The target is an antitoxin from Cytophagaceae.

Target sequence: MENDRINRVTAQQMRDQLSDLLNRAAYLHEPTLVTRQGKAVAVLVSVEDWEEYLRLKNDSKEIAAQADSILAEANKASGGAGNGREEKI

Starting nanobody, numbered sequentially along its chain: EVQLVESGGGLVQAGGSLRLSCVASGINVVLTAMAWYRQPPGNERDWVATIFLRRIRYADSVKGRFTVSRDNAKNTLYLQMNSLEPEDTATYYCWDYFREIWGQGTLVTVSS

Predicted complex (target, then binder):
Amino acid sequence: MENDRINRVTAQQMRDQLSDLLNRAAYLHEPTLVTRQGKAVAVLVSVEDWEEYLRLKNDSKEIAAQADSILAEANKASGGAGNGREEKI
Amino acid sequence: EVQLVESGGGLVQAGGSLRLSCVASGINVVLTAMAWYRQPPGNERDWVATIFLRRIRYADSVKGRFTVSRDNAKNTLYLQMNSLEPEDTATYYCWDYFREIWGQGTLVTVSS
């Protein structure tokens, strides 16, 4: 029931199912949420999905930083004192 | 502090469409596992869909009619609901699996 909605396992279930969980991650792109005492503590993901996570995280940082920087740059346009963040290519 | 706020509910005729939004603060919707649930009047809360990275799952009752998506720029989770049926009448909630946080819900009523 719970695994039909999200693949969620205890630490003991992860040990017992590791081979299957690795195959699900690598071939089905299915992450696994690992719990201890009912709390989410880790995620098992494929290398490919880890790279996707990093891309999404970088995009989120750029969106937030650009919003803050636009306000700060607008306020400082008359002063001319720029200390922008490093450009990313 | 994590908050989830649903919107977009309302009254719609059977066969119609509706898009629900879940705006998040304190978390990034693309960096966690998010779900939609619904609670029909007088019933328990039922799972609708889950999105985790590129994996999306749907309850059998909504497959082919409902679509989950995310907008990173608006930090918003969406539920596009098409071909609505009276049985889809419920309060719809978004859920964050990592923090175990619910939104307040948005009511969808589908009239025949």

All structures and binding outcomes here come from computation, not measurement.

Round 1. Does T50M, in CDR2, make the nanobody a weaker binder?

Prediction: No, binding is essentially unchanged. Threonine hydrogen-bonds to the backbone of target R5, while methionine rests against target I6 instead. With other contacts also coming and going, the trades appear to cancel. The starting design remains the incumbent, the best so far and the basis for the next change.

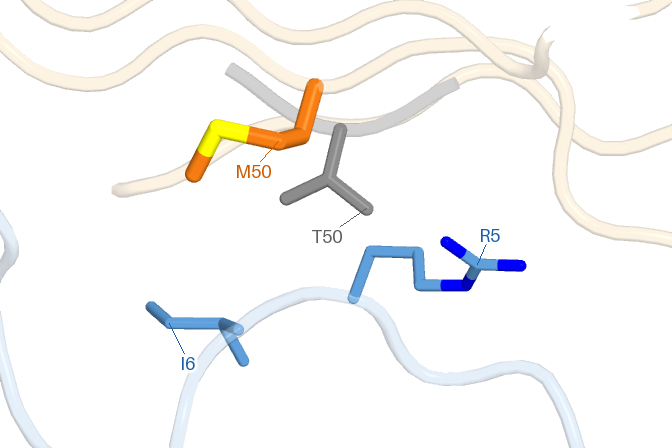
T50M near target R5 and I6, with the old side chain gray, the new one orange and target residues blue. These views use one predicted model apiece and draw its polar contacts as dashes; the discussion ignores those that don't recur across predictions.

Round 2. Does L53V, in CDR2, strengthen the nanobody's hold?

Prediction: No, binding gets weaker. Leucine lies against target P31 and Y53, but with valine the model finds no reliable binding arrangement. The shorter side chain may fail to reach that surface. Leucine stays.

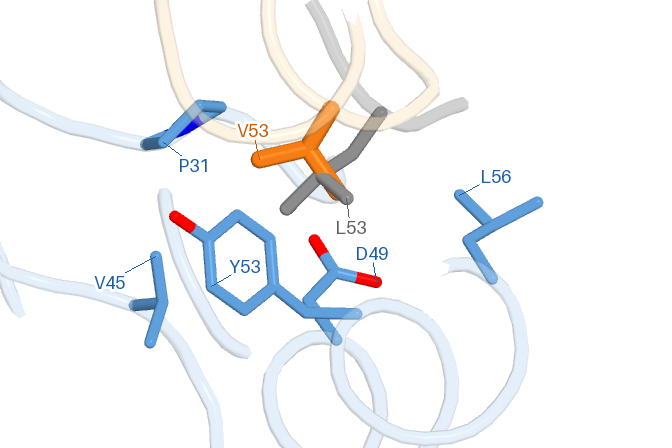
L53V with target P31, D49 and Y53.

Round 3. Is binding stronger or weaker with R57G, in CDR2?

Prediction: Neither; about equal. Arginine forms a salt bridge with target E30 but also sits near the positive target R24, so removing it may shed both an attraction and a repulsion. Glycine only grazes target D4, the nanobody shifts, and its T50 loses the backbone hydrogen bond. The incumbent stands.

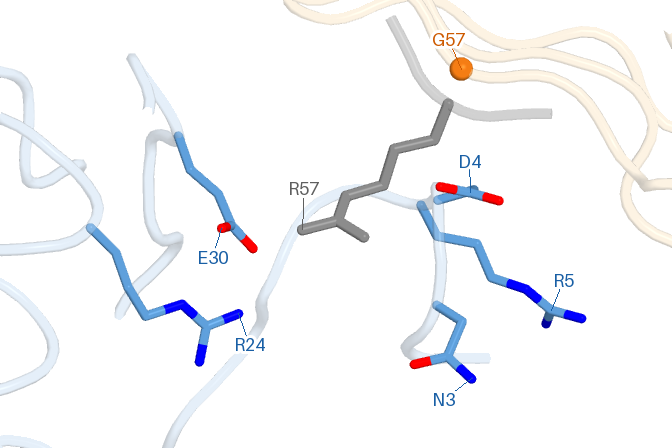
R57G with target D4, R24 and E30.

Round 4. What happens to affinity when A33W enters CDR1?

Prediction: Affinity rises. Alanine hardly reaches target I6, whereas tryptophan spreads across target I6, P31, T32 and L33. Its broad rings plausibly cover a mostly nonpolar patch that alanine leaves unfilled. Hydrogen bonds also appear from binder N28 to target S60 and from binder R55 to the backbone of target L28. This becomes the incumbent.

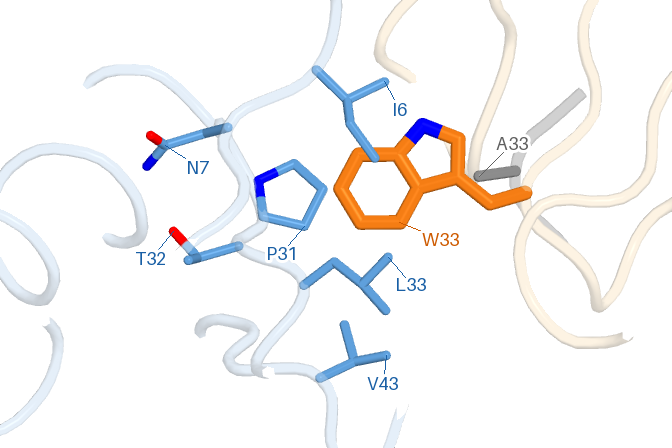
A33W with target I6, P31, T32 and L33.

Round 5. What is the outcome of V30I, in CDR1?

Prediction: A reduction in binding. Valine brushes target L56 and S60, and isoleucine settles more fully against L56. Binder R55 even gains a hydrogen bond to the backbone of target H29, so the contacts do not explain the decline. Valine stays.

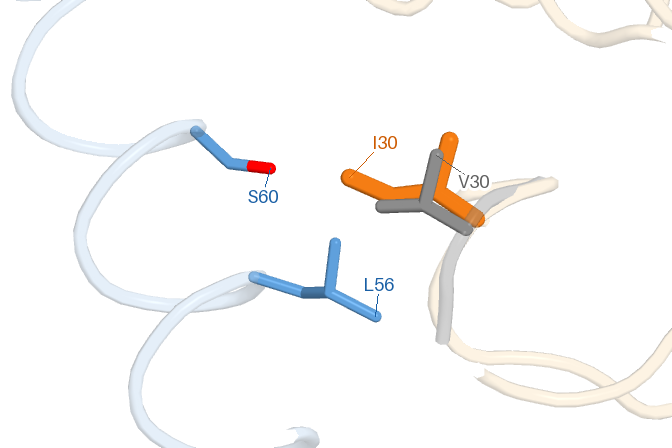
V30I with target L56 and S60.

Round 6. Would V30W make the complex more or less stable?

Prediction: Much less stable. Valine's light touch on target L56 and S60 gives way to a complex the model cannot place with confidence. There may be little room for extra bulk beside this target helix. The change is dropped.

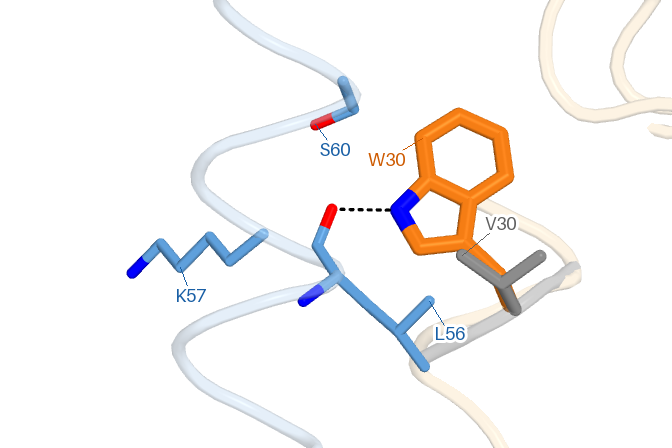
V30W with target L56, K57 and S60.

Round 7. Does R55G, in CDR2, weaken the binder?

Prediction: Yes, it binds more weakly. Arginine lies along target E30 and P31, forms a salt bridge with E30 and hydrogen-bonds to the backbone of target L28. Glycine merely skims target H29 and P31. Lost packing, lost polar bonds or a floppier loop could each be responsible. The incumbent is unchanged.

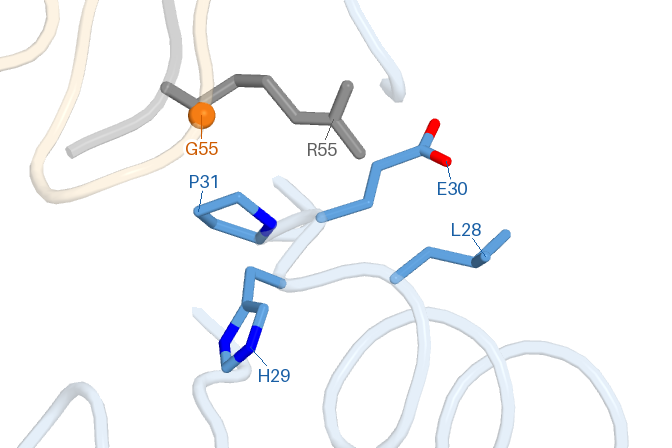
R55G with target L28, H29, E30 and P31.

Round 8. Does L53F tighten the nanobody's grip?

Prediction: No, binding gets far weaker. In the incumbent, leucine meets target D49 and Y53. Phenylalanine keeps both and adds target V45, while binder N72 loses its packing against target S60. The rigid ring may fit awkwardly despite its wider reach. Leucine stays.

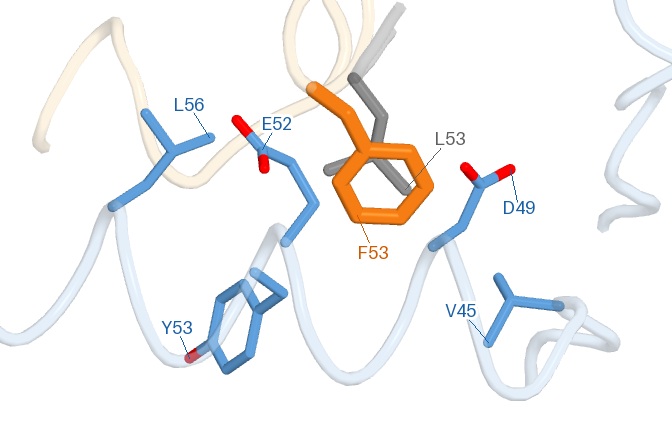
L53F with target V45, D49 and Y53.

Round 9. Stronger or weaker: which describes binding with I27Q, in CDR1?

Prediction: Weaker, by a wide margin. Neither side chain touches the target consistently. Yet the nanobody shifts, its N28 loses the hydrogen bond to target S60, and its L31 leaves target Y53 and L56. Isoleucine may support the loop's shape in a way polar glutamine cannot, and it is retained.

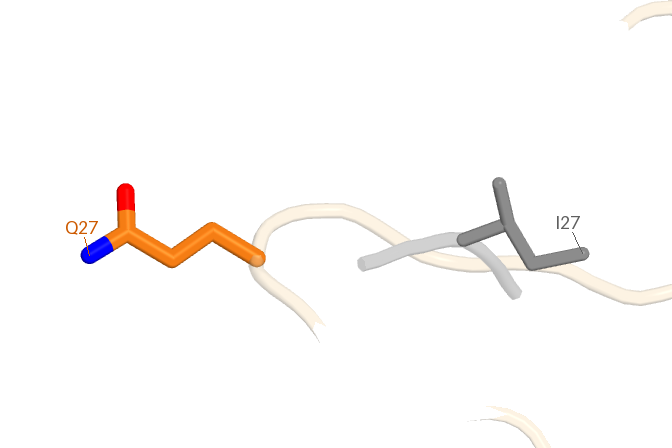
I27Q with the old binder laid onto the new pose and no target residue close enough to draw.

Round 10. How does affinity respond to W33Y?

Prediction: Affinity falls sharply. Tyrosine preserves tryptophan's contacts with target I6 and P31 but gives up T32 and L33. Being aromatic is apparently not enough, as the patch seems to need the larger double ring. Tryptophan stays.

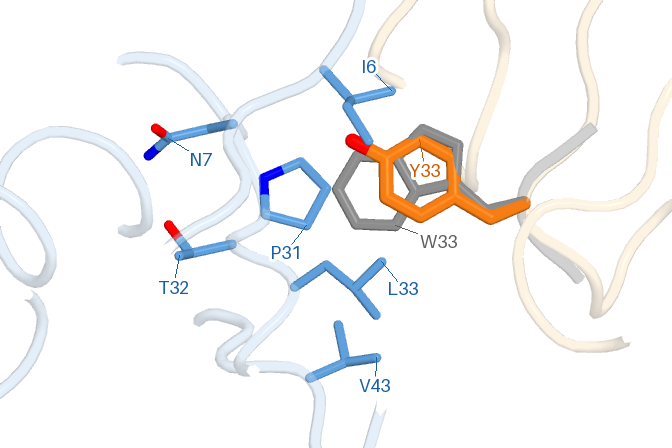
W33Y with target I6, P31, T32 and L33.

Round 11. What does R55F do to binding?

Prediction: It brings an improvement. Phenylalanine gives up arginine's salt bridge and hydrogen bond but still covers target E30 and P31. Elsewhere, binder R54 packs against target D49, and binder Y97 gains packing and a backbone hydrogen bond at target D4. Together with the glycine result, this suggests that covering the target loop matters more than charge here. The incumbent now carries A33W and R55F.

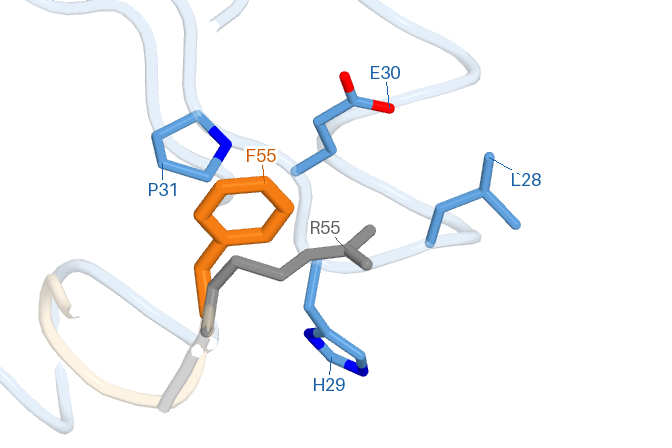
R55F with target L28, E30 and P31.

Round 12. Is the complex more or less stable with V30F?

Prediction: Far less stable. Phenylalanine touches target L56 just as valine does, but binder A73 parts from target I63 and binder Y97 from target D4. All the larger residues tried here fare worse, which points to limited space. Valine stays.

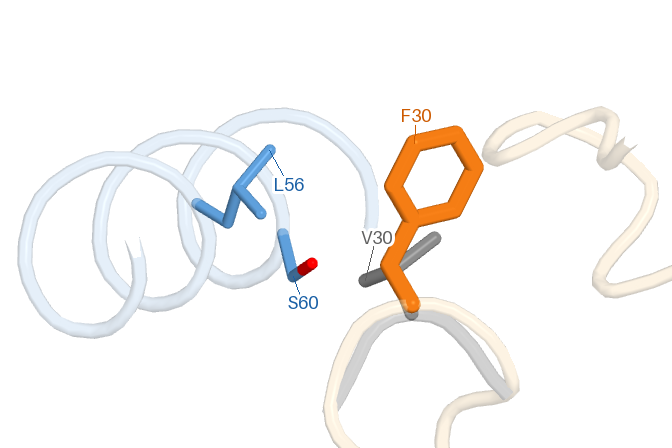
V30F with target L56 and S60.

Round 13. Does L53H make for a weaker binder?

Prediction: Yes, much weaker. Leucine sits against target D49 and Y53, while histidine yields no dependable model of the complex. A polar ring is probably a poor substitute for leucine's nonpolar branches. The change is discarded.

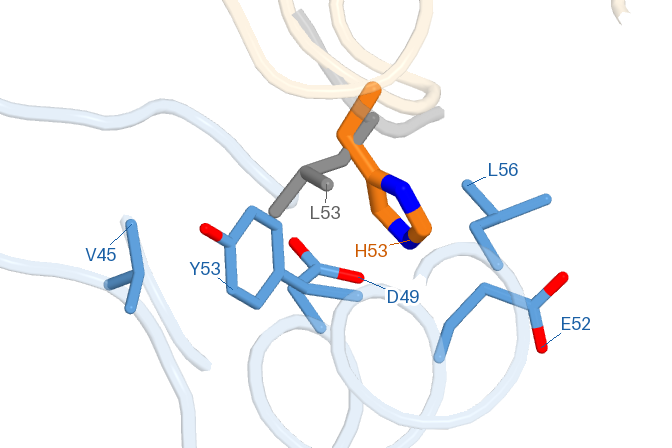
L53H with target D49 and Y53.

Round 14. Does F52M, in CDR2, strengthen the hold on the target?

Prediction: No, the hold weakens greatly. Phenylalanine spans target P31 and V43, but methionine keeps only P31, and hydrogen bonds to target S60 and D4 vanish elsewhere. A flat, rigid ring likely bridges these nonpolar residues better than a flexible chain. Phenylalanine stays.

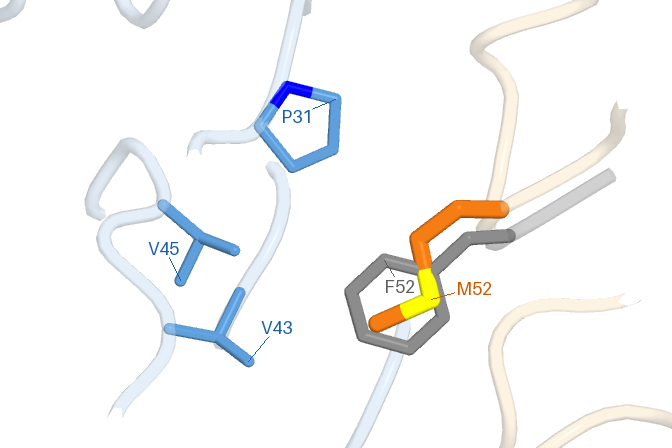
F52M with target P31 and V43.

Round 15. Does R54Y, in CDR2, give stronger or weaker binding?

Prediction: Far weaker. Arginine nestles against target H29, E48 and D49, forming salt bridges with the acidic pair. Uncharged tyrosine lies against target E52 and L56 instead. The positive charge appears important at this acidic spot, and arginine is kept.

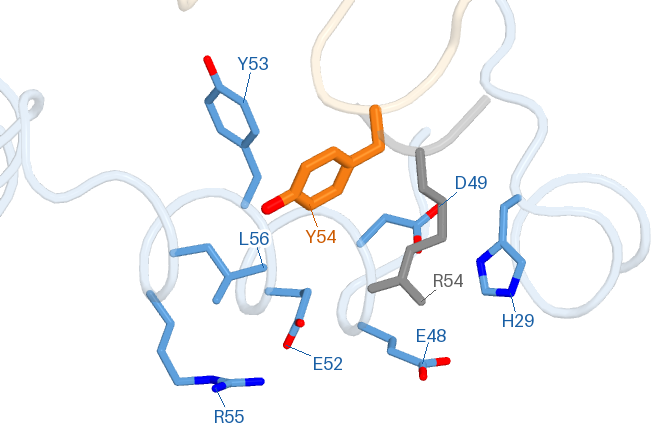
R54Y with target H29, E48, D49, E52 and L56.

Round 16. What happens to affinity if L53F is introduced now, alongside binder F55?

Prediction: Affinity again drops steeply. The ring keeps target Y53 but trades leucine's contact with target D49 for L56, and binder R54 loses its packing against D49. With shorter, polar and aromatic replacements all faring worse, the site seems particular about leucine's shape. The incumbent stands.

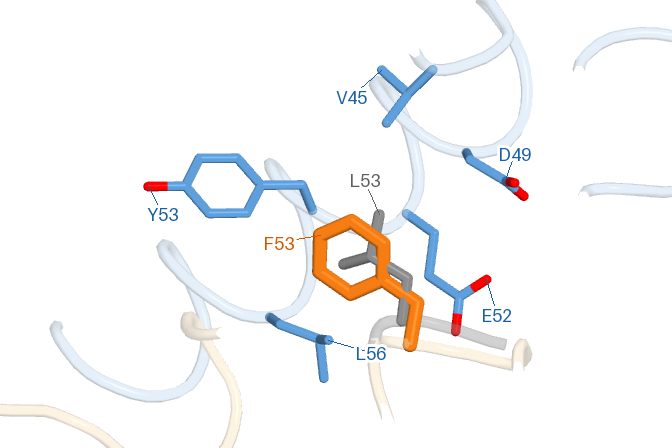
L53F with target D49, Y53 and L56.

Round 17. What is the binding outcome of L31V, in CDR1?

Prediction: A large reduction. Leucine reaches target Y53, L56 and K57, while valine retains only Y53. A new salt bridge from binder R54 to target E52 evidently does not make up for the lost reach along the helix. Leucine stays.

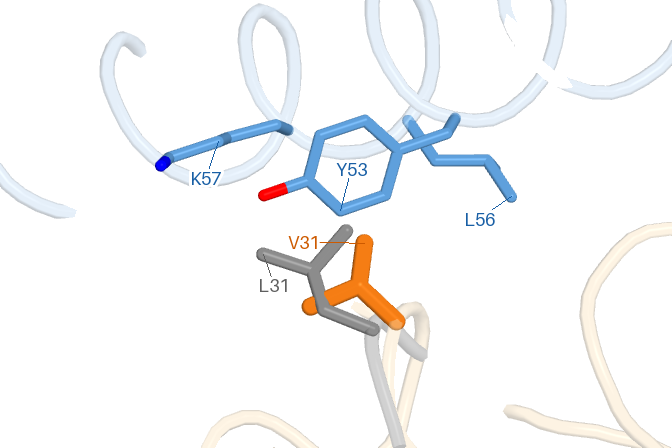
L31V with target Y53, L56 and K57.

The best design overall combines A33W and R55F. It is predicted to bind far better than the starting nanobody, with moderate confidence in the modelled interface.

Final sequence: EVQLVESGGGLVQAGGSLRLSCVASGINVVLTWMAWYRQPPGNERDWVATIFLRFIRYADSVKGRFTVSRDNAKNTLYLQMNSLEPEDTATYYCWDYFREIWGQGTLVTVSS

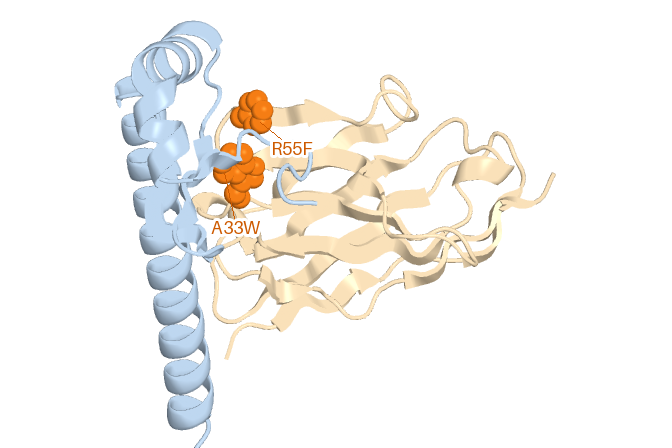
The final complex, with the target pale blue, the binder pale orange and the side chains that differ from the start as orange spheres.

For this target, the predictions favor broad aromatic cover around its P31. That means binder W33 over target I6, P31, T32, L33 and V43, binder F52 across P31 and V43, and binder F55 against E30 and P31. Along the target's helix, they favor aliphatic side chains of closely matched size: valine at binder position 30 and leucine at 31 and 53. They also favor arginine at binder 54, facing target E48 and D49, and isoleucine at 27, probably as loop support.

Binder positions 50 and 57 tolerate the changes tried. Binder N28, N72, Y97, F98 and E100 also contribute modelled contacts, though their preferences are untested. The predictions argue against adding bulk at binder 30, placing rings at 53, shortening 31 or 53, shrinking the aromatics at 33 and 52, stripping 55 to glycine, or removing the charge at 54.